User: How does this antibody Fv sit on its target, a phage-associated protein of the BcepMu gp16 family from Burkholderiales?

Target: MVKTRAEVREEFARKGWSISGWAKQNGYSPNMAIAILADNEVNPRLKCLRGDAHNIAVQLGLKEGEISRAVGTRQLAAA

Starting design: VH: QVQLVQSGAEVKKPGASVKVSCKAFGYTFTSLDIHWVRQAPGQGLEWVGWIKPKSGETNYAQKFQGRVTMTRDTSISTAYMELSRLRSDDTAVYYCARELSNNYALAIWGQGTMVTVSS VL: DIQMTQSPSSVSASVGDRVTIACRASESIYVSLNWYQQRPGKAPQLLIYAAFLRASGVPSRFSGSGSGTDFTLTINSLQPEDFATYYCQQSYSDRYTFGGGTKLEIK

In silico complex, binder last:
Amino acid sequence: MVKTRAEVREEFARKGWSISGWAKQNGYSPNMAIAILADNEVNPRLKCLRGDAHNIAVQLGLKEGEISRAVGTRQLAAA
Amino acid sequence: QVQLVQSGAEVKKPGASVKVSCKAFGYTFTSLDIHWVRQAPGQGLEWVGWIKPKSGETNYAQKFQGRVTMTRDTSISTAYMELSRLRSDDTAVYYCARELSNNYALAIWGQGTMVTVSS
Amino acid sequence: DIQMTQSPSSVSASVGDRVTIACRASESIYVSLNWYQQRPGKAPQLLIYAAFLRASGVPSRFSGSGSGTDFTLTINSLQPEDFATYYCQQSYSDRYTFGGGTKLEIK
């Protein structure tokens, strides 16, 4: 099931994880992960459609989908 | 290159209307929203509104409701802003701008169109 | 509409200085805060979106911070090309608003 941003933040708090540390460990920009989790839940303004934003959203459980480092981090087809 | 090219400067009298065009190059015109922003001489930036080129749906700043109309022609990848019942305080540079692909921030800007309203 | 207040309205600084510009929203805009640079006679250019994220091609000396109502733009080690006017802008609500601008002048 898709999680809310509040649920993800609470999970990180329960586990003693920092958002920045999680991002670095997974090869993501800390600022990108922070921005995604700080976004408005009802009307998010980061679209998370592709690339690292998509992968972060999926891996955190905010969005359903598949993670792809070869495609998602560098868009190889015309956008 | 992605770019927005605007129509040339206009001089108008109070009470007239002006229609500014904004032609898009280098991307799929219908994929991202176009915004209009103005700047009076020596003043800051003021948001006028946006248009969704695919649907034609618009949203205007409250102060322009009833005076501004935004349209587009998808066959020539061009957005338009028409401002009616012009006043001297409508004198400004009018910019069109396109959103980022992943955010609603304004990444691509036209060169601006000077509209001067004087008697 | 959401009011955006920038401070200071102007600042004088030298090449190599560190400058911080503040922006305050009248209500929470989460991280939907963008920063633009406008050089004299030119269209604005996007610097920072989502409070923290540098736009493509923006040098790392530009950084943004904040969430909710209070935001800052920091320019480390000013370069001659950084002397311009800076605007914050919220894209949270249906009706976008800009701050009043901060003019950065060479001392």

Reply: Every structure and binding effect here is computed by a model, not measured. H: and L: mark the heavy and light chains, target residues have no prefix, and numbering is sequential along each chain.

CDR-H3 meets a basic target loop: H:E99 forms a salt bridge with K47, H:N102 and H:N103 hydrogen-bond to the loop's backbone, and H:Y104 lies against R45 and K47. CDR-L2 covers L46 and the helical residues N31, M32, I34 and A35, while CDR-L1 and CDR-L3 together reach A38, N40 and R45. Each trial is compared with the baseline, the best design so far.

User: What does H:E99R + L:S32D do?

Reply: Predicted affinity falls sharply. H:E99 paired with K47 and L:S32 touched R45, but the variant has no reliable placement. Arginine may repel K47, though the two mutations are not tested separately.

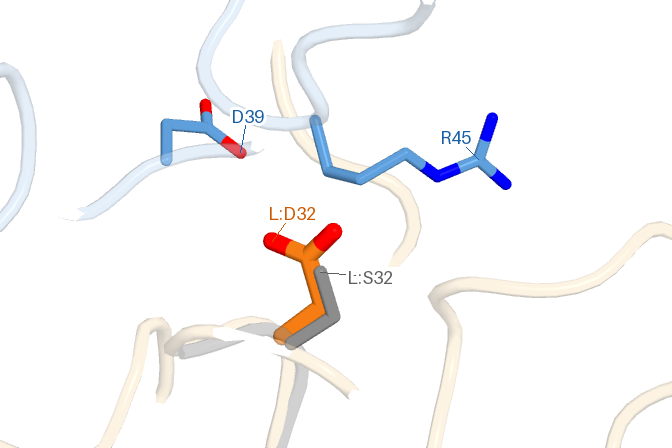
L:S32D is overlaid on the earlier pose near D39 and R45, with the old side chain gray, the new one orange and target residues blue. Each close-up shows one of several predicted models, with close polar atoms joined by dashes; some don't hold up in repeat predictions, and the text doesn't count them.

User: And L:V31W + L:S32W?

Reply: This variant is far less likely to bind, by the model. The small CDR-L1 residues rested against A38 and R45 respectively, and with tryptophans no convincing pose emerges. The pair is probably too bulky.

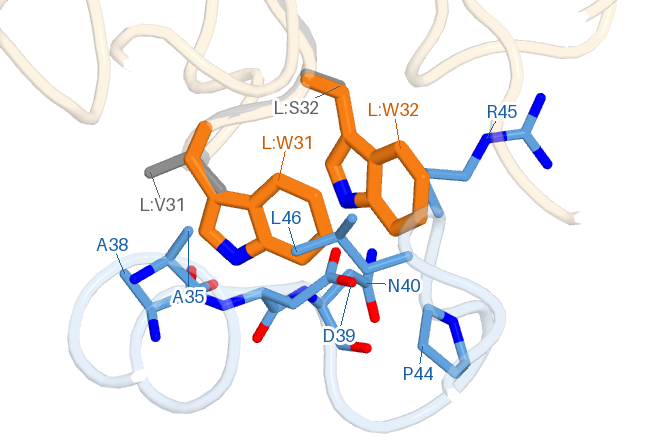
L:V31W + L:S32W is laid onto the earlier pose beside A38, D39 and R45.

User: What about H:L100W + L:Y30Q?

Reply: There is a large fall in predicted affinity. H:L100 only grazed K47, while the L:Y30 ring leaned on N40. The new pose is uncertain, and either added bulk in CDR-H3 or the lost ring could be responsible.

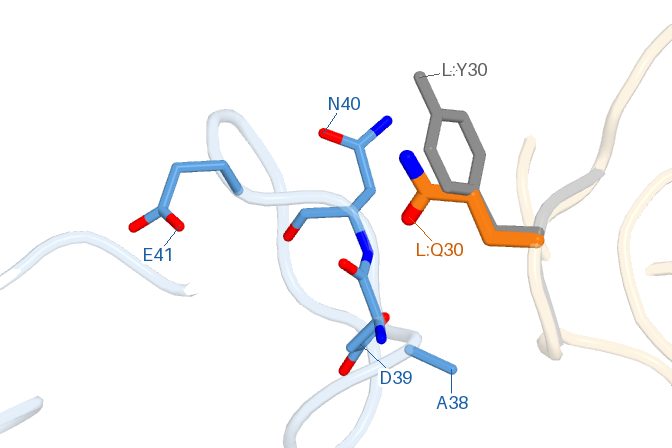
L:Y30Q is superimposed on the earlier pose near D39 and N40.

User: How does L:F52L fare?

Reply: Predicted affinity rises, and this becomes the baseline. Leucine keeps phenylalanine's contacts with N31, I34 and A35 and adds a backbone hydrogen bond to N31, while L:V31 now reaches D39. A smaller hydrophobic side chain may let CDR-L2 settle better against the helix.

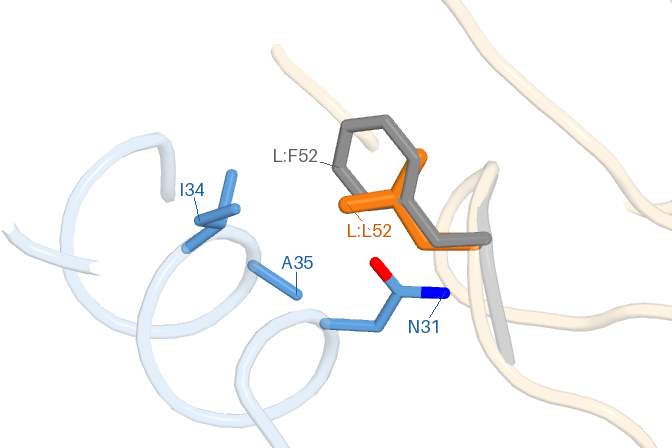
L:F52L is shown with N31, I34 and A35.

User: What happens with L:V31A?

Reply: The model makes binding much less likely. Valine touched A38 and D39, whereas the alanine variant cannot be placed with confidence. Valine's branched side chain seems to fill space that a methyl group cannot.

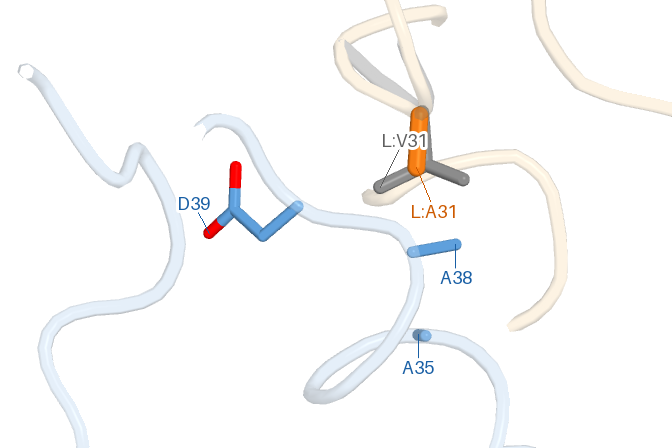
L:V31A is overlaid on the earlier pose beside A35, A38 and D39.

User: And H:N103V + L:Y49R?

Reply: Predicted affinity falls. Valine lacks asparagine's polar amide, loses the hydrogen bond to the R45 backbone and only brushes R45 and L46. Framework residue L:Y49 lay against L46, but arginine finds no lasting contact, and L:L53 loses L46 too. Either mutation could account for the drop.

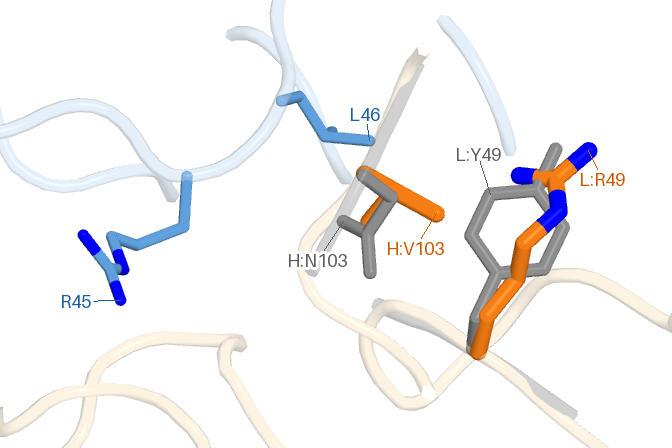
H:N103V + L:Y49R appears with R45 and L46.

User: What comes of H:S101Y + H:Y104Q?

Reply: Predicted affinity falls steeply. H:S101 skimmed K47 and L49, and H:Y104 lay along R45 and K47. With no dependable pose for the variant, crowding at H:101 and loss of the aromatic surface at H:104 are only possible explanations.

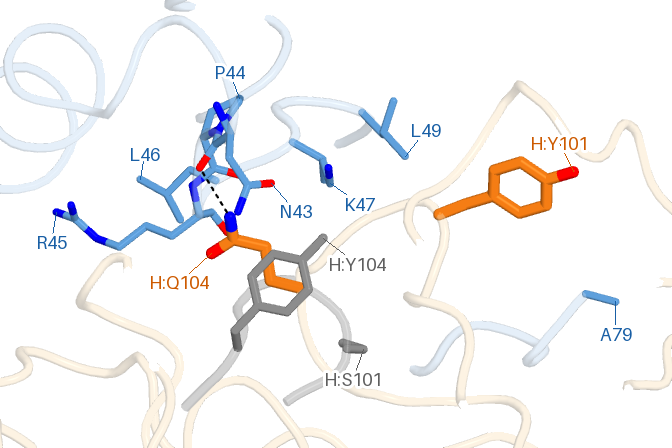
H:S101Y + H:Y104Q is drawn with R45, K47 and L49.

User: What does H:N102G do?

Reply: Binding becomes far less likely, by the model. Asparagine shared a backbone-to-backbone hydrogen bond with K47, and the variant has no trustworthy pose. Glycine could make that bond in principle, but its flexibility may unsettle CDR-H3.

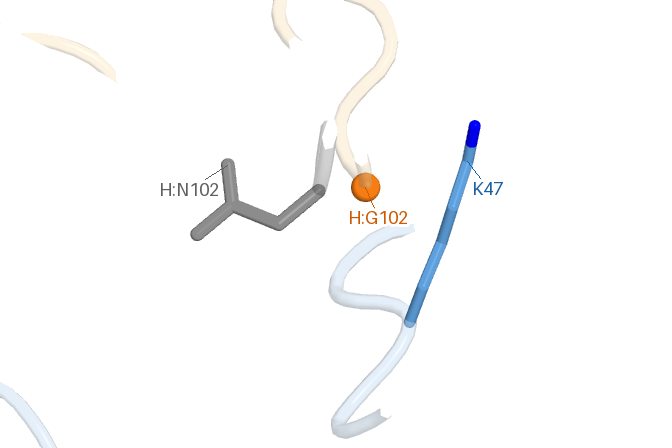
H:N102G is laid onto the earlier pose beside K47.

User: And H:N102D?

Reply: Predicted affinity rises, so H:N102D joins L:F52L in the baseline. Aspartate keeps the backbone bond with K47 and adds a hydrogen bond to the C48 backbone. It resembles asparagine in shape, and its negative charge probably suits this basic loop.

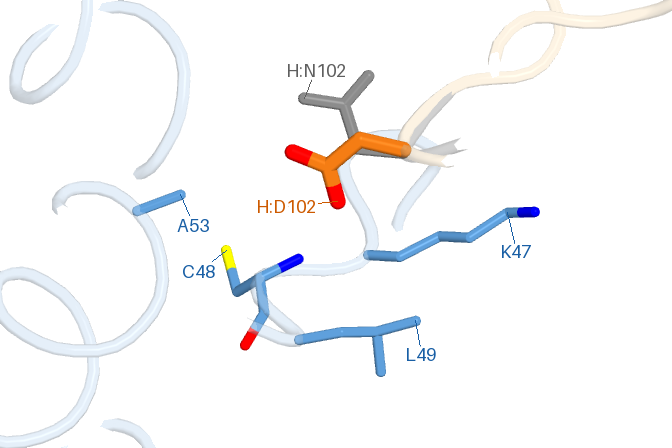
H:N102D is shown with K47, C48 and L49.

User: How about L:A50M?

Reply: Predicted affinity is about unchanged, and the baseline keeps alanine. Methionine extends this CDR-L2 position's reach from L46 to D39 and R45 as well. However, L:V31 loses D39 and L:Y49 loses L46, so gains and losses may cancel.

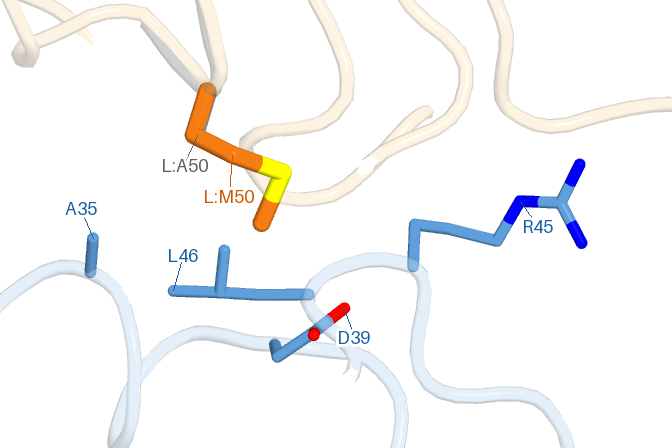
L:A50M appears among D39, R45 and L46.

User: What follows from L:L52A?

Reply: By the model, the variant is less likely to bind. Leucine covered N31, I34 and A35 and made a backbone hydrogen bond to N31, while alanine merely grazes N31. Elsewhere, L:V31 loses D39, L:L53 loses A35 and L:Y92 loses its hydrogen bond to N40. Alanine appears too small to seat the light chain on the helix.

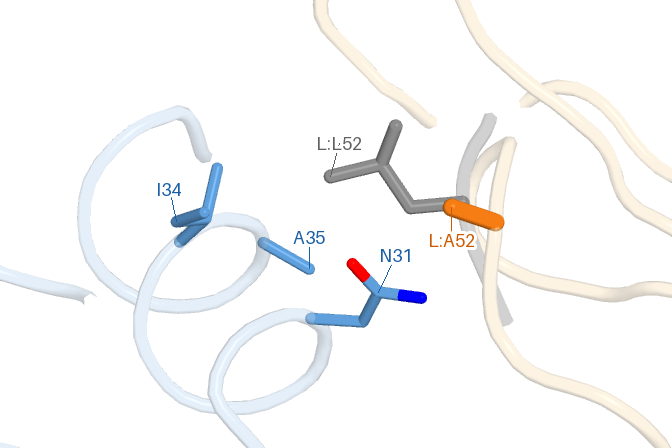
L:L52A is drawn beside N31, I34 and A35.

User: What about H:Y104D?

Reply: It brings a fall in predicted affinity. Aspartate still touches R45 and gains a salt bridge with it, but gives up tyrosine's contact with K47. A broad ring against both long side chains seems worth more here than the added charge pair.

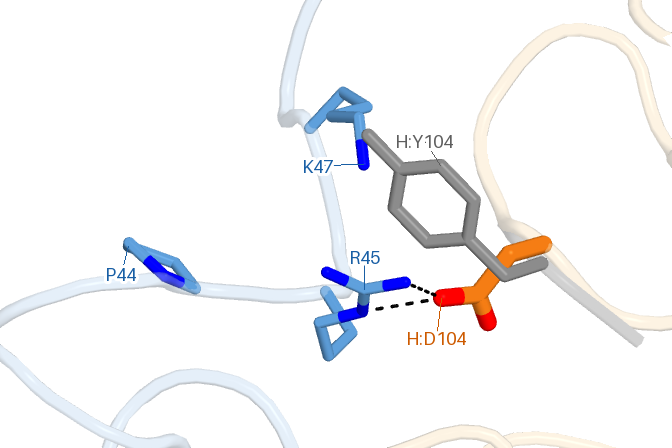
H:Y104D is shown with P44, R45 and K47.

User: And H:S101E + L:S91D?

Reply: This variant is more likely to bind, by the model, and both mutations enter the baseline. H:S101 hardly reached K47 and R50, whereas the longer, acidic glutamate forms a salt bridge with R50 and a backbone hydrogen bond to K47. In CDR-L3, L:D91 retains serine's backbone hydrogen bond to R45.

The hydrogen bonds from H:N103 to R45 and from L:Y92 to N40 are lost. The new salt bridge plausibly helps, but this trial does not isolate either mutation.

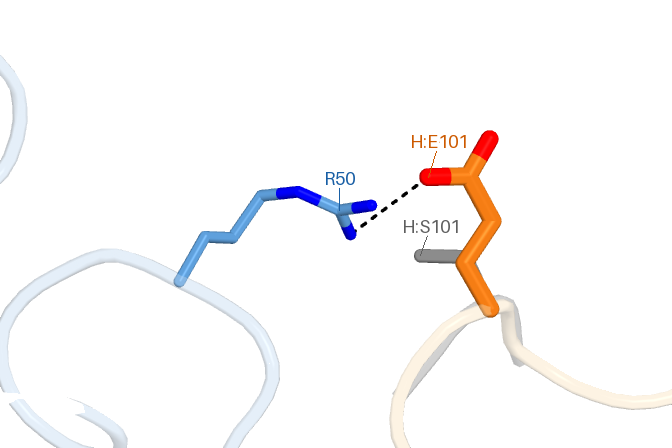
H:S101E appears beside R50.

User: How does H:D102R fare?

Reply: Predicted affinity falls. In the current baseline, H:D102 also forms a salt bridge with R50. Arginine keeps the backbone bond with K47 but loses that bridge and brings positive charge to a basic patch. This apparently outweighs H:N103 regaining its bond to the R45 backbone.

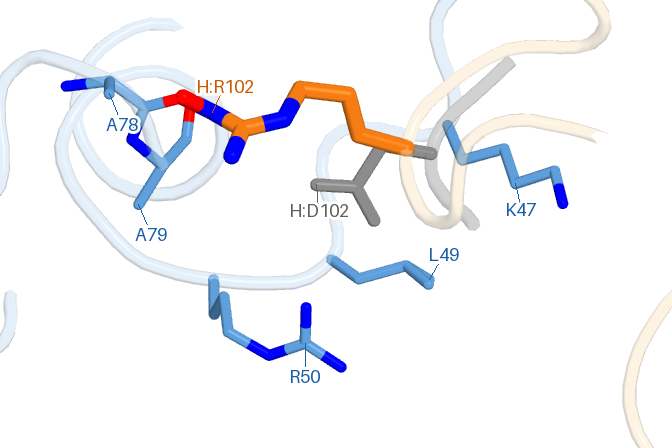
H:D102R is drawn with K47, L49 and R50.

User: What does H:D102I + L:L52M do?

Reply: The model rates it less likely to bind. Isoleucine preserves the backbone bond with K47 but cannot pair with R50. Methionine covers N31, I34 and A35 as leucine did, and makes a backbone hydrogen bond to N31 that the baseline by now lacks. H:N103 also gains contact with L46. The lost salt bridge is a likely cause, in keeping with H:D102R, though methionine's own effect is unknown.

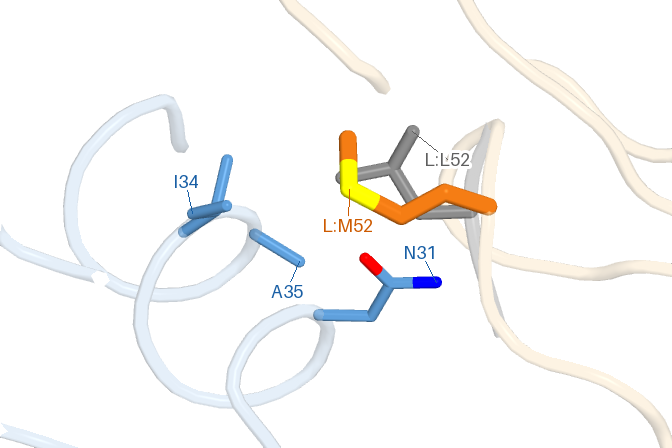
L:L52M is shown with N31, I34 and A35.

User: Which design comes out best overall?

Reply: The one carrying H:S101E + H:N102D + L:F52L + L:S91D. Its predicted affinity is far above that of the start, and its interface is modelled with confidence.

Final design: VH: QVQLVQSGAEVKKPGASVKVSCKAFGYTFTSLDIHWVRQAPGQGLEWVGWIKPKSGETNYAQKFQGRVTMTRDTSISTAYMELSRLRSDDTAVYYCARELEDNYALAIWGQGTMVTVSS VL: DIQMTQSPSSVSASVGDRVTIACRASESIYVSLNWYQQRPGKAPQLLIYAALLRASGVPSRFSGSGSGTDFTLTINSLQPEDFATYYCQQDYSDRYTFGGGTKLEIK

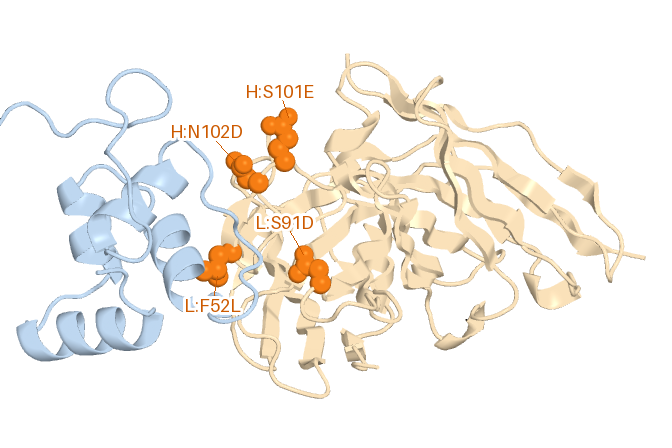
The whole final complex has the target in pale blue, the binder in pale orange and the side chains that differ from the start as orange spheres.

User: What does this target want from a binder?

Reply: The predictions favor acidic side chains at H:101 and H:102, which pair with R50 while backbone hydrogen bonds hold K47, and a tyrosine at H:104 across R45 and K47. Aspartate at L:91 fits beside R45, though its separate benefit is untested.

Against the helix, they favor a medium-sized hydrophobic residue at L:52, where leucine beats both phenylalanine and alanine, with L:L53 alongside and valine at L:31 over A38 and D39. L:Y49 and L:A50 cover L46, while L:Y30 and L:Y92 meet N40.

They disfavor glycine or arginine at H:102, aspartate at H:104 and alanine at L:31 or L:52. On the less specific evidence of paired mutations, they also argue against reversing the charge at H:99, crowding CDR-L1 or CDR-H3 with large aromatics, and trading interface tyrosines for glutamine or arginine.